The target is a DUF4377 domain-containing protein from Bacteroidota, and the sequence used here may be only one domain of it. The site is a surface of beta strands and neighboring loops, and the binder is a nanobody. All structures and binding outcomes described here come from computational prediction, not from measurement.

Target sequence: MRNFILILTAITLASVTCNREGESCHRKITIINHSTNSIVQALNIKNAAGKCFLTGSILLPEEIYEYTNRSCFEDILSAGETFEFYLIDPNHYNTPGIFYDCDSIEIKNTILKHYLLTLDELKSINFTVNYP

Starting nanobody: EVQLVESGGGLVQTGGSLRLSCTASGSISSLYAMGWYRQVPGTQYELVAGISNDGNTKYEDSVKGRFTISRDNAKNTLYLQMNSLKPEDTGMYYCAGRTRRGNGPSWGQGTQVTVSS

Backbone model:
Amino acid sequence: MRNFILILTAITLASVTCNREGESCHRKITIINHSTNSIVQALNIKNAAGKCFLTGSILLPEEIYEYTNRSCFEDILSAGETFEFYLIDPNHYNTPGIFYDCDSIEIKNTILKHYLLTLDELKSINFTVNYP
Amino acid sequence: EVQLVESGGGLVQTGGSLRLSCTASGSISSLYAMGWYRQVPGTQYELVAGISNDGNTKYEDSVKGRFTISRDNAKNTLYLQMNSLKPEDTGMYYCAGRTRRGNGPSWGQGTQVTVSS
């Protein structure tokens, strides 16, 4: 009876990692704000015509942000495509809940960093972006 | 963490209507940017319609005038009213939302819309 409990516990622990996150499927990017200022992590979202919109979340100094994509990056970036996102100055991203036009002059003047990352580049940084 | 569940998809003829619903497990008012998305071949999502907590809306050009996004905070539900449906509106529709802070976005599981000719 005690041996069966230990076996079941070991099997349960071994199966905890059956999530697709790993070498064949990465779905997460970690962004770390090492600066003394707040930043906004903004996703590049496209419509069917390819028009780009930004929406994002505020990241305080020393905060860690985890972005989770619904698909594996290996599946969507396999042909040399790039994953695109921005870090922007929150002083100009203070209108809550709107989708900003990526090409507006207001957004262009607020960009701290623009990332266009291939799968190999994401792997080379271990899916972790350190700002600055 | 807010969980989102879509419903209201189905089979409809060209020219018909459907109303999609997205019900939240927590208060929808904390989701300051919400939207309906279609899945694109190659697994990227396209924004169909978006709504902010201040009521500002965005629509894909091809659905403008036919689709209406709305939210009902009392029912914790996001809606997409889809009128004058066309075969090209066929797809898997996902609800997603973001809080101002914290990890995200939050995604629903999807609801299928099929428009027959």

In the starting model, the nanobody's CDR3 loop runs along the target strands around Ser57 and Glu66. CDR1 and CDR2 meet the target loop from Pro96 to Phe99, while the framework touches target Ile45, Ala48 and Arg70. Every edit is in the binder, and each design is compared with the baseline, the best design so far.

The first design is Lys58Ile + Gly102Leu. Lys58, in CDR2, rests against target Phe99, while Gly102, in CDR3, only grazes target Ser57 and Tyr65. The pair is predicted to bind much more weakly and is dropped. No reliable complex emerges, so there are no new contacts to inspect, and either edit could be responsible.

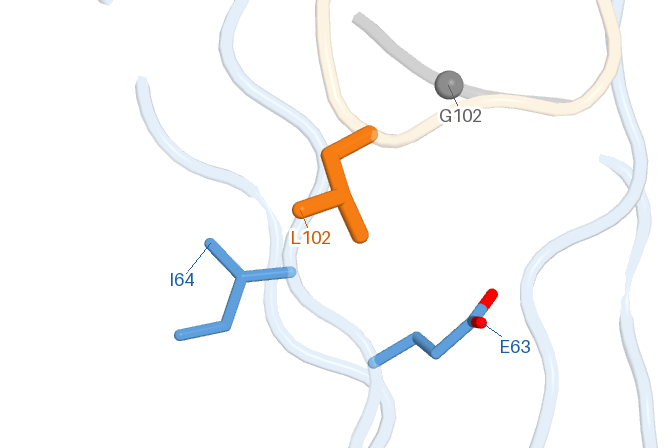
Gly102Leu near target Glu63 and Ile64, with the old side chain in gray, the new one in orange and target residues in blue. In every panel, a dashed line is a polar contact in that particular model; a bond that most other predictions lack is treated as absent in the text.

Gly50Val adds a branched side chain at a CDR2 position that lightly touches target Phe99. The calculation strongly disfavors it and cannot place the binder with confidence. There may be too little room for valine beside the target's ring, and glycine stays.

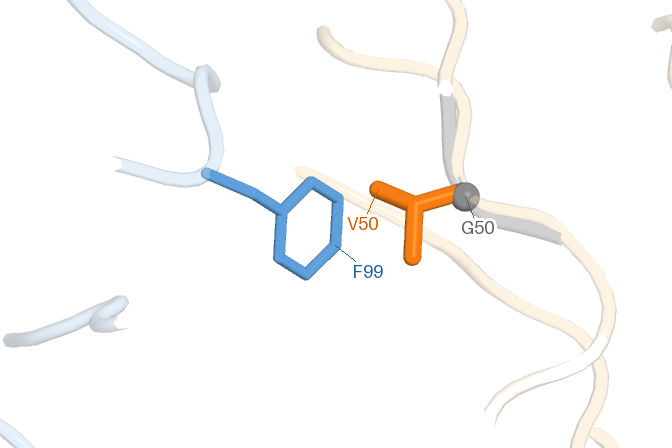
Gly50Val laid onto the baseline pose, beside target Phe99.

Lys58Gly removes the side chain that lies against target Phe99. This single edit makes a far poorer predicted binder, with no dependable pose. Lysine's long, flexible chain probably covers the ring in a way that glycine, and perhaps the shorter, branched isoleucine, cannot.

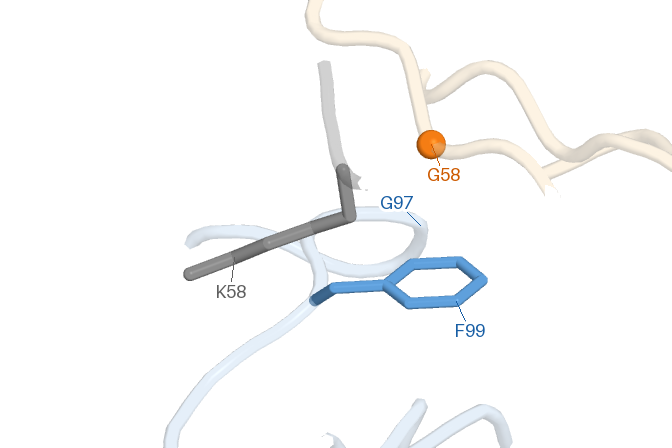
Lys58Gly with target Gly97 and Phe99.

Next comes Tyr32Val + Ile51Val. In CDR1, Tyr32 hydrogen-bonds to the backbone of target Gly56 and leans on target Pro96 and Gly97; in CDR2, Ile51 just brushes target Phe99. This design is predicted to bind more tightly and becomes the baseline. Val32 keeps only the contact with target Gly97, Val51 remains marginal, and the binder's Ala33 now reaches target Phe99. A smaller residue 32 may let CDR1 settle against the target loop, although the two edits cannot be separated.

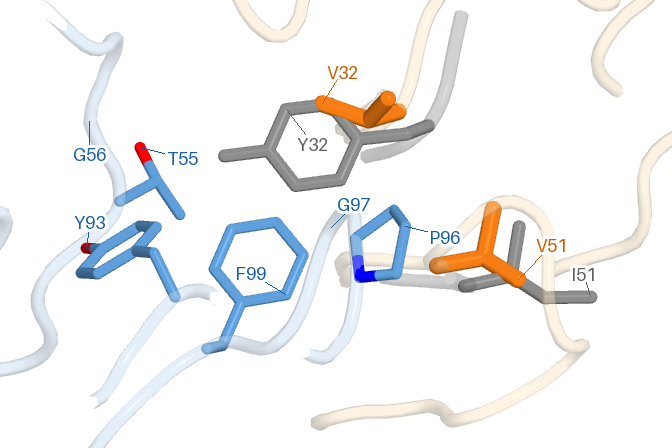
Tyr32Val + Ile51Val with target Gly56, Pro96, Gly97 and Phe99.

Arg100Phe + Gly102Gln alters CDR3. Arg100 makes a backbone-to-backbone hydrogen bond with target Ile58 and packs against target Ile58 and Pro96, while Gly102 skims target Ser57 and Tyr65. Predicted binding is much weaker, and neither edit is kept. The model finds no convincing arrangement. Both designs that replace Gly102 have fared badly, which could reflect a need for flexibility, but each carries a second edit.

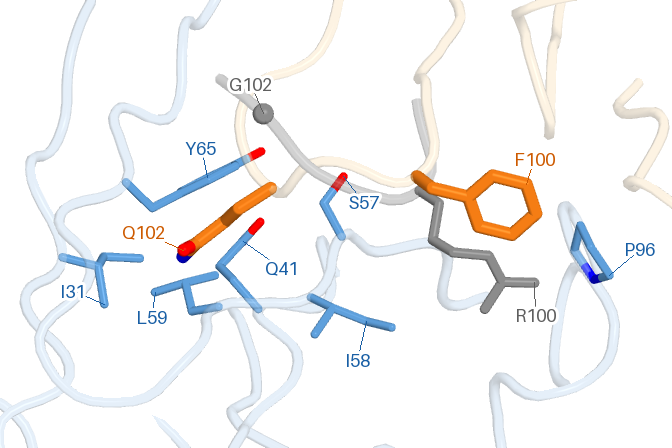
Arg100Phe + Gly102Gln overlaid on the baseline pose, with target Ser57, Ile58, Tyr65 and Pro96.

Ala33Leu + Gly50Met enlarges two small residues. Ala33, in CDR1, contacts target Gly97 and Phe99, and Gly50 lies at the fringe of the same phenylalanine. The combination is heavily disfavored by the calculation and is set aside. Its pose is uncertain, but crowding around target Phe99 would fit both this result and that of Gly50Val.

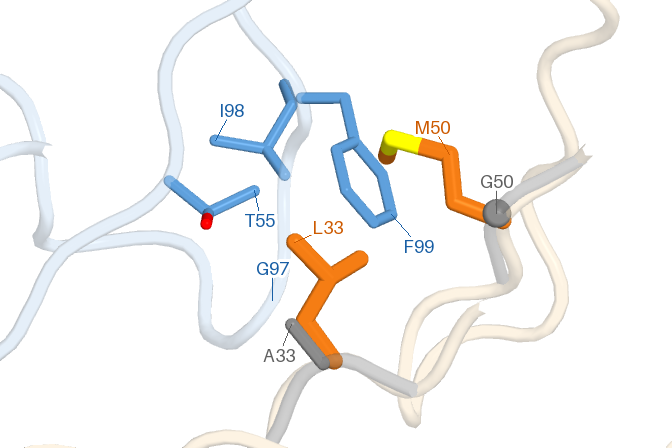
Ala33Leu + Gly50Met placed on the baseline pose, with target Thr55, Gly97, Ile98 and Phe99.

Consider Val32Asp + Arg98His. Val32 touches target Gly97. Arg98, in CDR3, hydrogen-bonds to target Gln41, Ser57, Tyr65 and the Thr55 backbone, and lies against target Thr55 and Gly56. The result is a better predicted binder, and both edits enter the baseline. His98 gives up those hydrogen bonds and packs against target Thr55 and Ile98, while Asp32 only grazes target Ile98. Burying arginine's charge is costly, so a compact ring may suit this spot better, though the gain belongs to the pair.

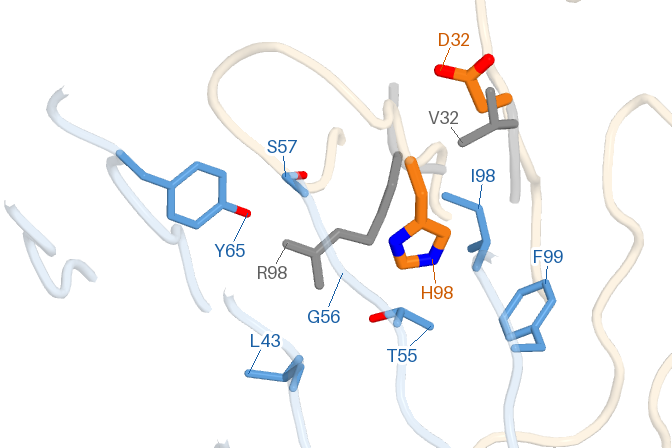
Val32Asp + Arg98His with target Thr55, Ser57, Tyr65 and Ile98.

Thr99Ser removes a methyl group from a CDR3 residue whose backbone hydrogen-bonds to target Ser57. The calculation favors the edit, so it is carried forward. Ser99 loses that bond and scarcely meets the target, while the backbone of framework Gln109 gains one to target Arg70. The local contacts do not explain the improvement; an unbranched residue may let the loop sit more comfortably.

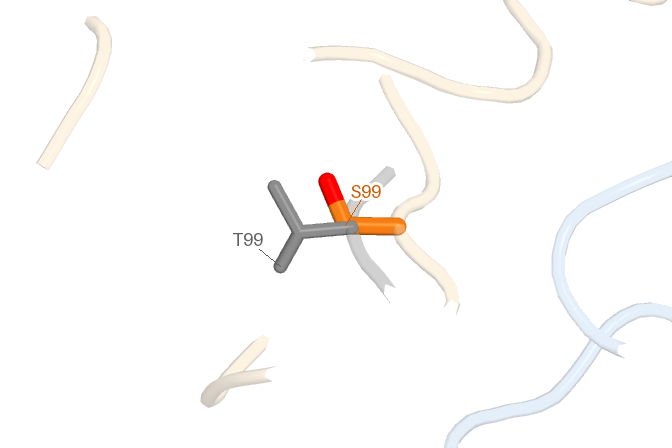
Thr99Ser, with no target residue close enough to be drawn.

Arg101Leu + Gly104Arg changes the stretch of CDR3 along the target strands. Arg101 forms a salt bridge with target Glu63, touches target Leu60 and hydrogen-bonds to the target Ile58 backbone. The Gly104 backbone bonds to target Tyr65 and to the backbones of target Glu66 and Thr68. This design is predicted to bind far more weakly and is discarded. No trustworthy pose remains, and the cause could be the missing salt bridge, disturbed backbone pairing or both.

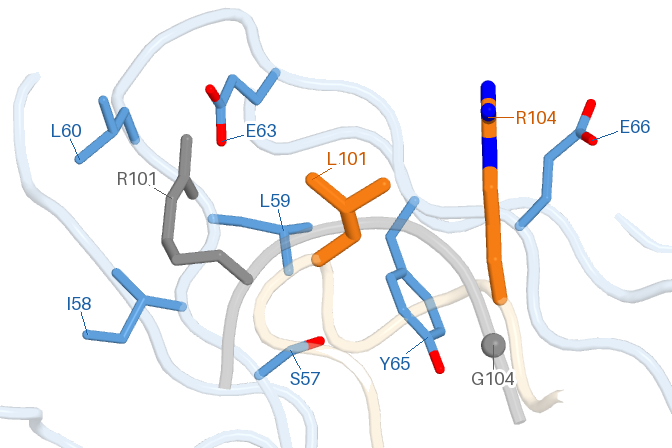
Arg101Leu + Gly104Arg laid onto the baseline pose, with target Ile58, Leu60, Glu63, Tyr65 and Glu66.

In Asp54Val + Arg100Leu, two charged residues become hydrophobic. Asp54, in CDR2, hardly touches target Ile98, whereas Arg100 pairs with the target Ile58 backbone and rests on target Pro96. The calculation strongly prefers the baseline. Val54 has no stable contact, and Leu100 keeps the backbone bond but loses the packing on target Pro96. That loss may matter, as may leaving greasy side chains without partners.

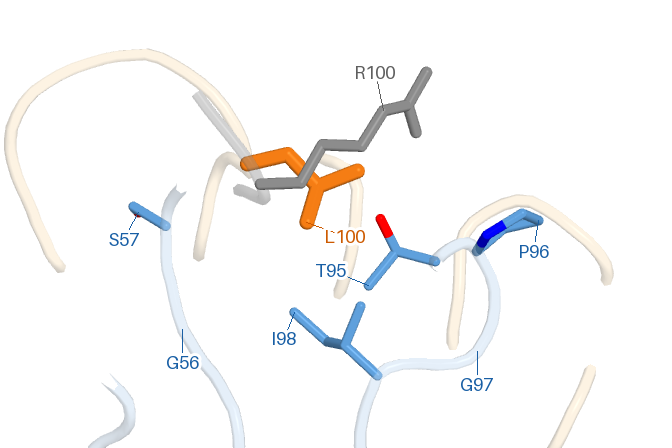
Arg100Leu with target Ser57, Thr95, Pro96 and Gly97.

Ala33Leu + Asp54Tyr replaces the alanine against target Phe99 and the aspartate near target Ile98. It is a much poorer predicted binder and is not retained. Leu33 touches target Thr55, Gly97, Ile98 and Phe99, while Tyr54 merely brushes target Pro96. However, two baseline contacts disappear: the Lys58 salt bridge to target Asp101 and the packing of His98 on target Phe99. Leucine may gain its contacts by displacing more useful ones.

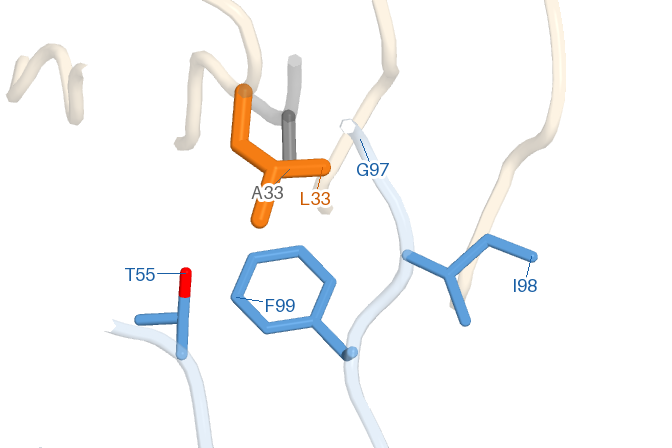
Ala33Leu with target Thr55, Gly97, Ile98 and Phe99.

Gly104Arg, on its own, replaces the glycine whose backbone bonds to target Tyr65, Glu66 and Thr68. Predicted binding falls sharply, and the binder has no well-defined placement. This edit is therefore damaging even with Arg101 intact, probably because a side chain obstructs the close approach of the two backbones.

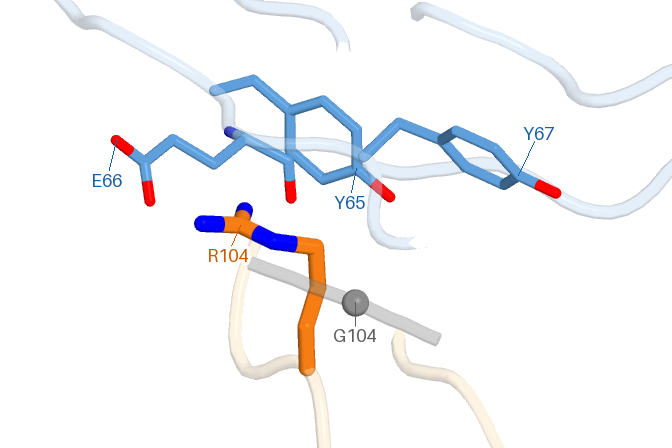
Gly104Arg overlaid on the baseline pose, with target Tyr65, Glu66 and Tyr67.

Now take Arg100Tyr + Asn103Arg. Arg100 contacts target Ile58 and Pro96, and Asn103, also in CDR3, lies against target Glu66 and hydrogen-bonds to its backbone. The design is predicted to bind more weakly, so the baseline stands. Tyr100 keeps the backbone bond and spreads over target Val40, Ser57, Ile58, Tyr93 and Pro96. Arg103 pairs with the target Glu66 backbone but no longer packs there, and framework Tyr45 loses contacts with target Arg70 and Ser71. The local gains may come at the expense of the framework's fit.

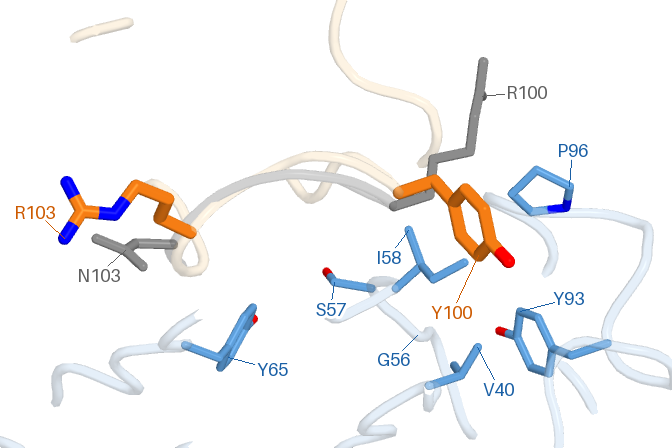
Arg100Tyr + Asn103Arg with target Val40, Ile58, Tyr65, Tyr93 and Pro96.

Asp32Leu + Ser99Asn revisits two edited positions. In the current baseline, Asp32 rests on target Gly97, and Ser99 grazes target Gly56, Ser57 and Gly97. The pair is strongly disfavored by the calculation and is dropped. Leu32 still touches target Gly97, and Asn99 regains the backbone bond to target Ser57. Elsewhere, Lys58 loses its salt bridge, and framework Gln44 trades target Ile76 and Thr82 for Phe83, suggesting an unhelpful shift of the binder.

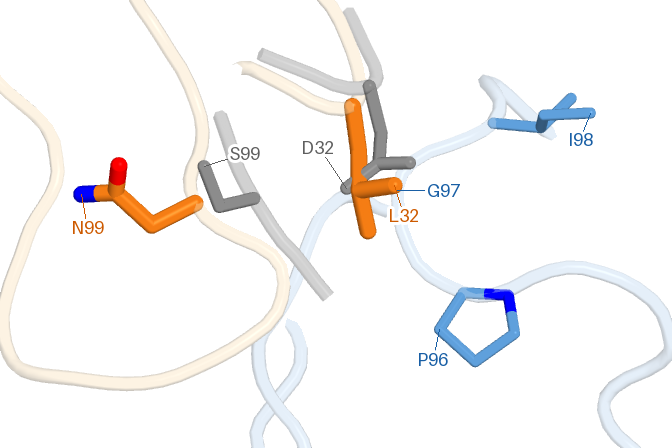
Asp32Leu + Ser99Asn with target Pro96, Gly97 and Ile98.

Gly104Leu puts an uncharged side chain where the binder's backbone meets target Tyr65, Glu66 and Thr68. This makes a far poorer predicted binder, with no credible pose. Since leucine and arginine fare alike, the likely problem is bulk or backbone geometry rather than charge.

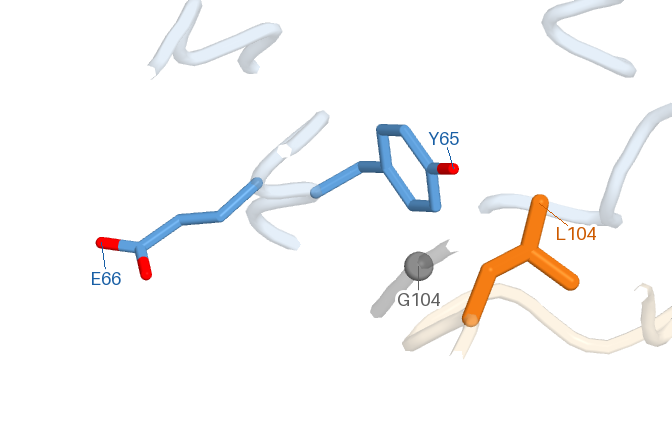
Gly104Leu placed on the baseline pose, with target Tyr65 and Glu66.

Arg100Glu + Asn103Phe reverses the charge beside target Ile58 and Pro96 and replaces the amide at target Glu66 with an aromatic ring. It is predicted to bind much more weakly, and neither edit is adopted. Without a reliable complex, contacts cannot tell us which edit is responsible.

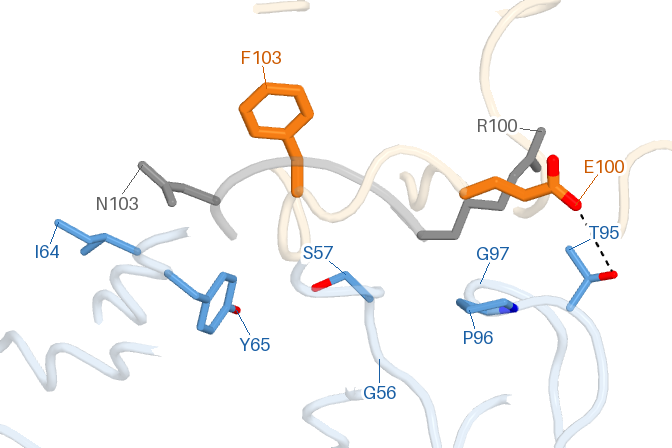
Arg100Glu + Asn103Phe with target Ser57, Ile64, Tyr65 and Pro96.

The best design overall carries Tyr32Asp + Ile51Val + Arg98His + Thr99Ser. It is predicted to bind much more tightly than the starting nanobody, and its interface is modelled with confidence.

Final nanobody: EVQLVESGGGLVQTGGSLRLSCTASGSISSLDAMGWYRQVPGTQYELVAGVSNDGNTKYEDSVKGRFTISRDNAKNTLYLQMNSLKPEDTGMYYCAGHSRRGNGPSWGQGTQVTVSS

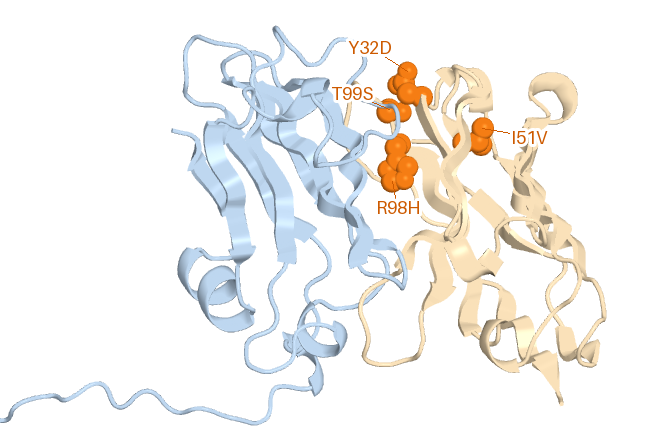
The final complex, with the target in pale blue, the binder in pale orange and the side chains that differ from the start as orange spheres.

For this target, the predictions favor a CDR3 that pairs closely with the strands: glycine at 104, and Arg100, Arg101 and Asn103 facing target Ile58, Glu63 and Glu66, respectively. Around target Phe99, they favor small residues at binder positions 33 and 50 and a long, positive Lys58 that also reaches target Asp101. Single edits support keeping Gly50, Lys58 and Gly104, while the case for the others, and for Gly102, rests on paired edits. The framework also carries much of the modelled interface, with Tyr37 and Leu47 on target Ile45, and Tyr45, Tyr94 and Trp107 on target Arg70, though none of these was varied.

The calculation also prefers serine to threonine at binder position 99 and, as a pair, aspartate at 32 with histidine at 98. It argues against bulk at 33, 50 or 104, against stripping the arginines from 100 and 101, and against extra local contacts that unsettle the rest of the interface.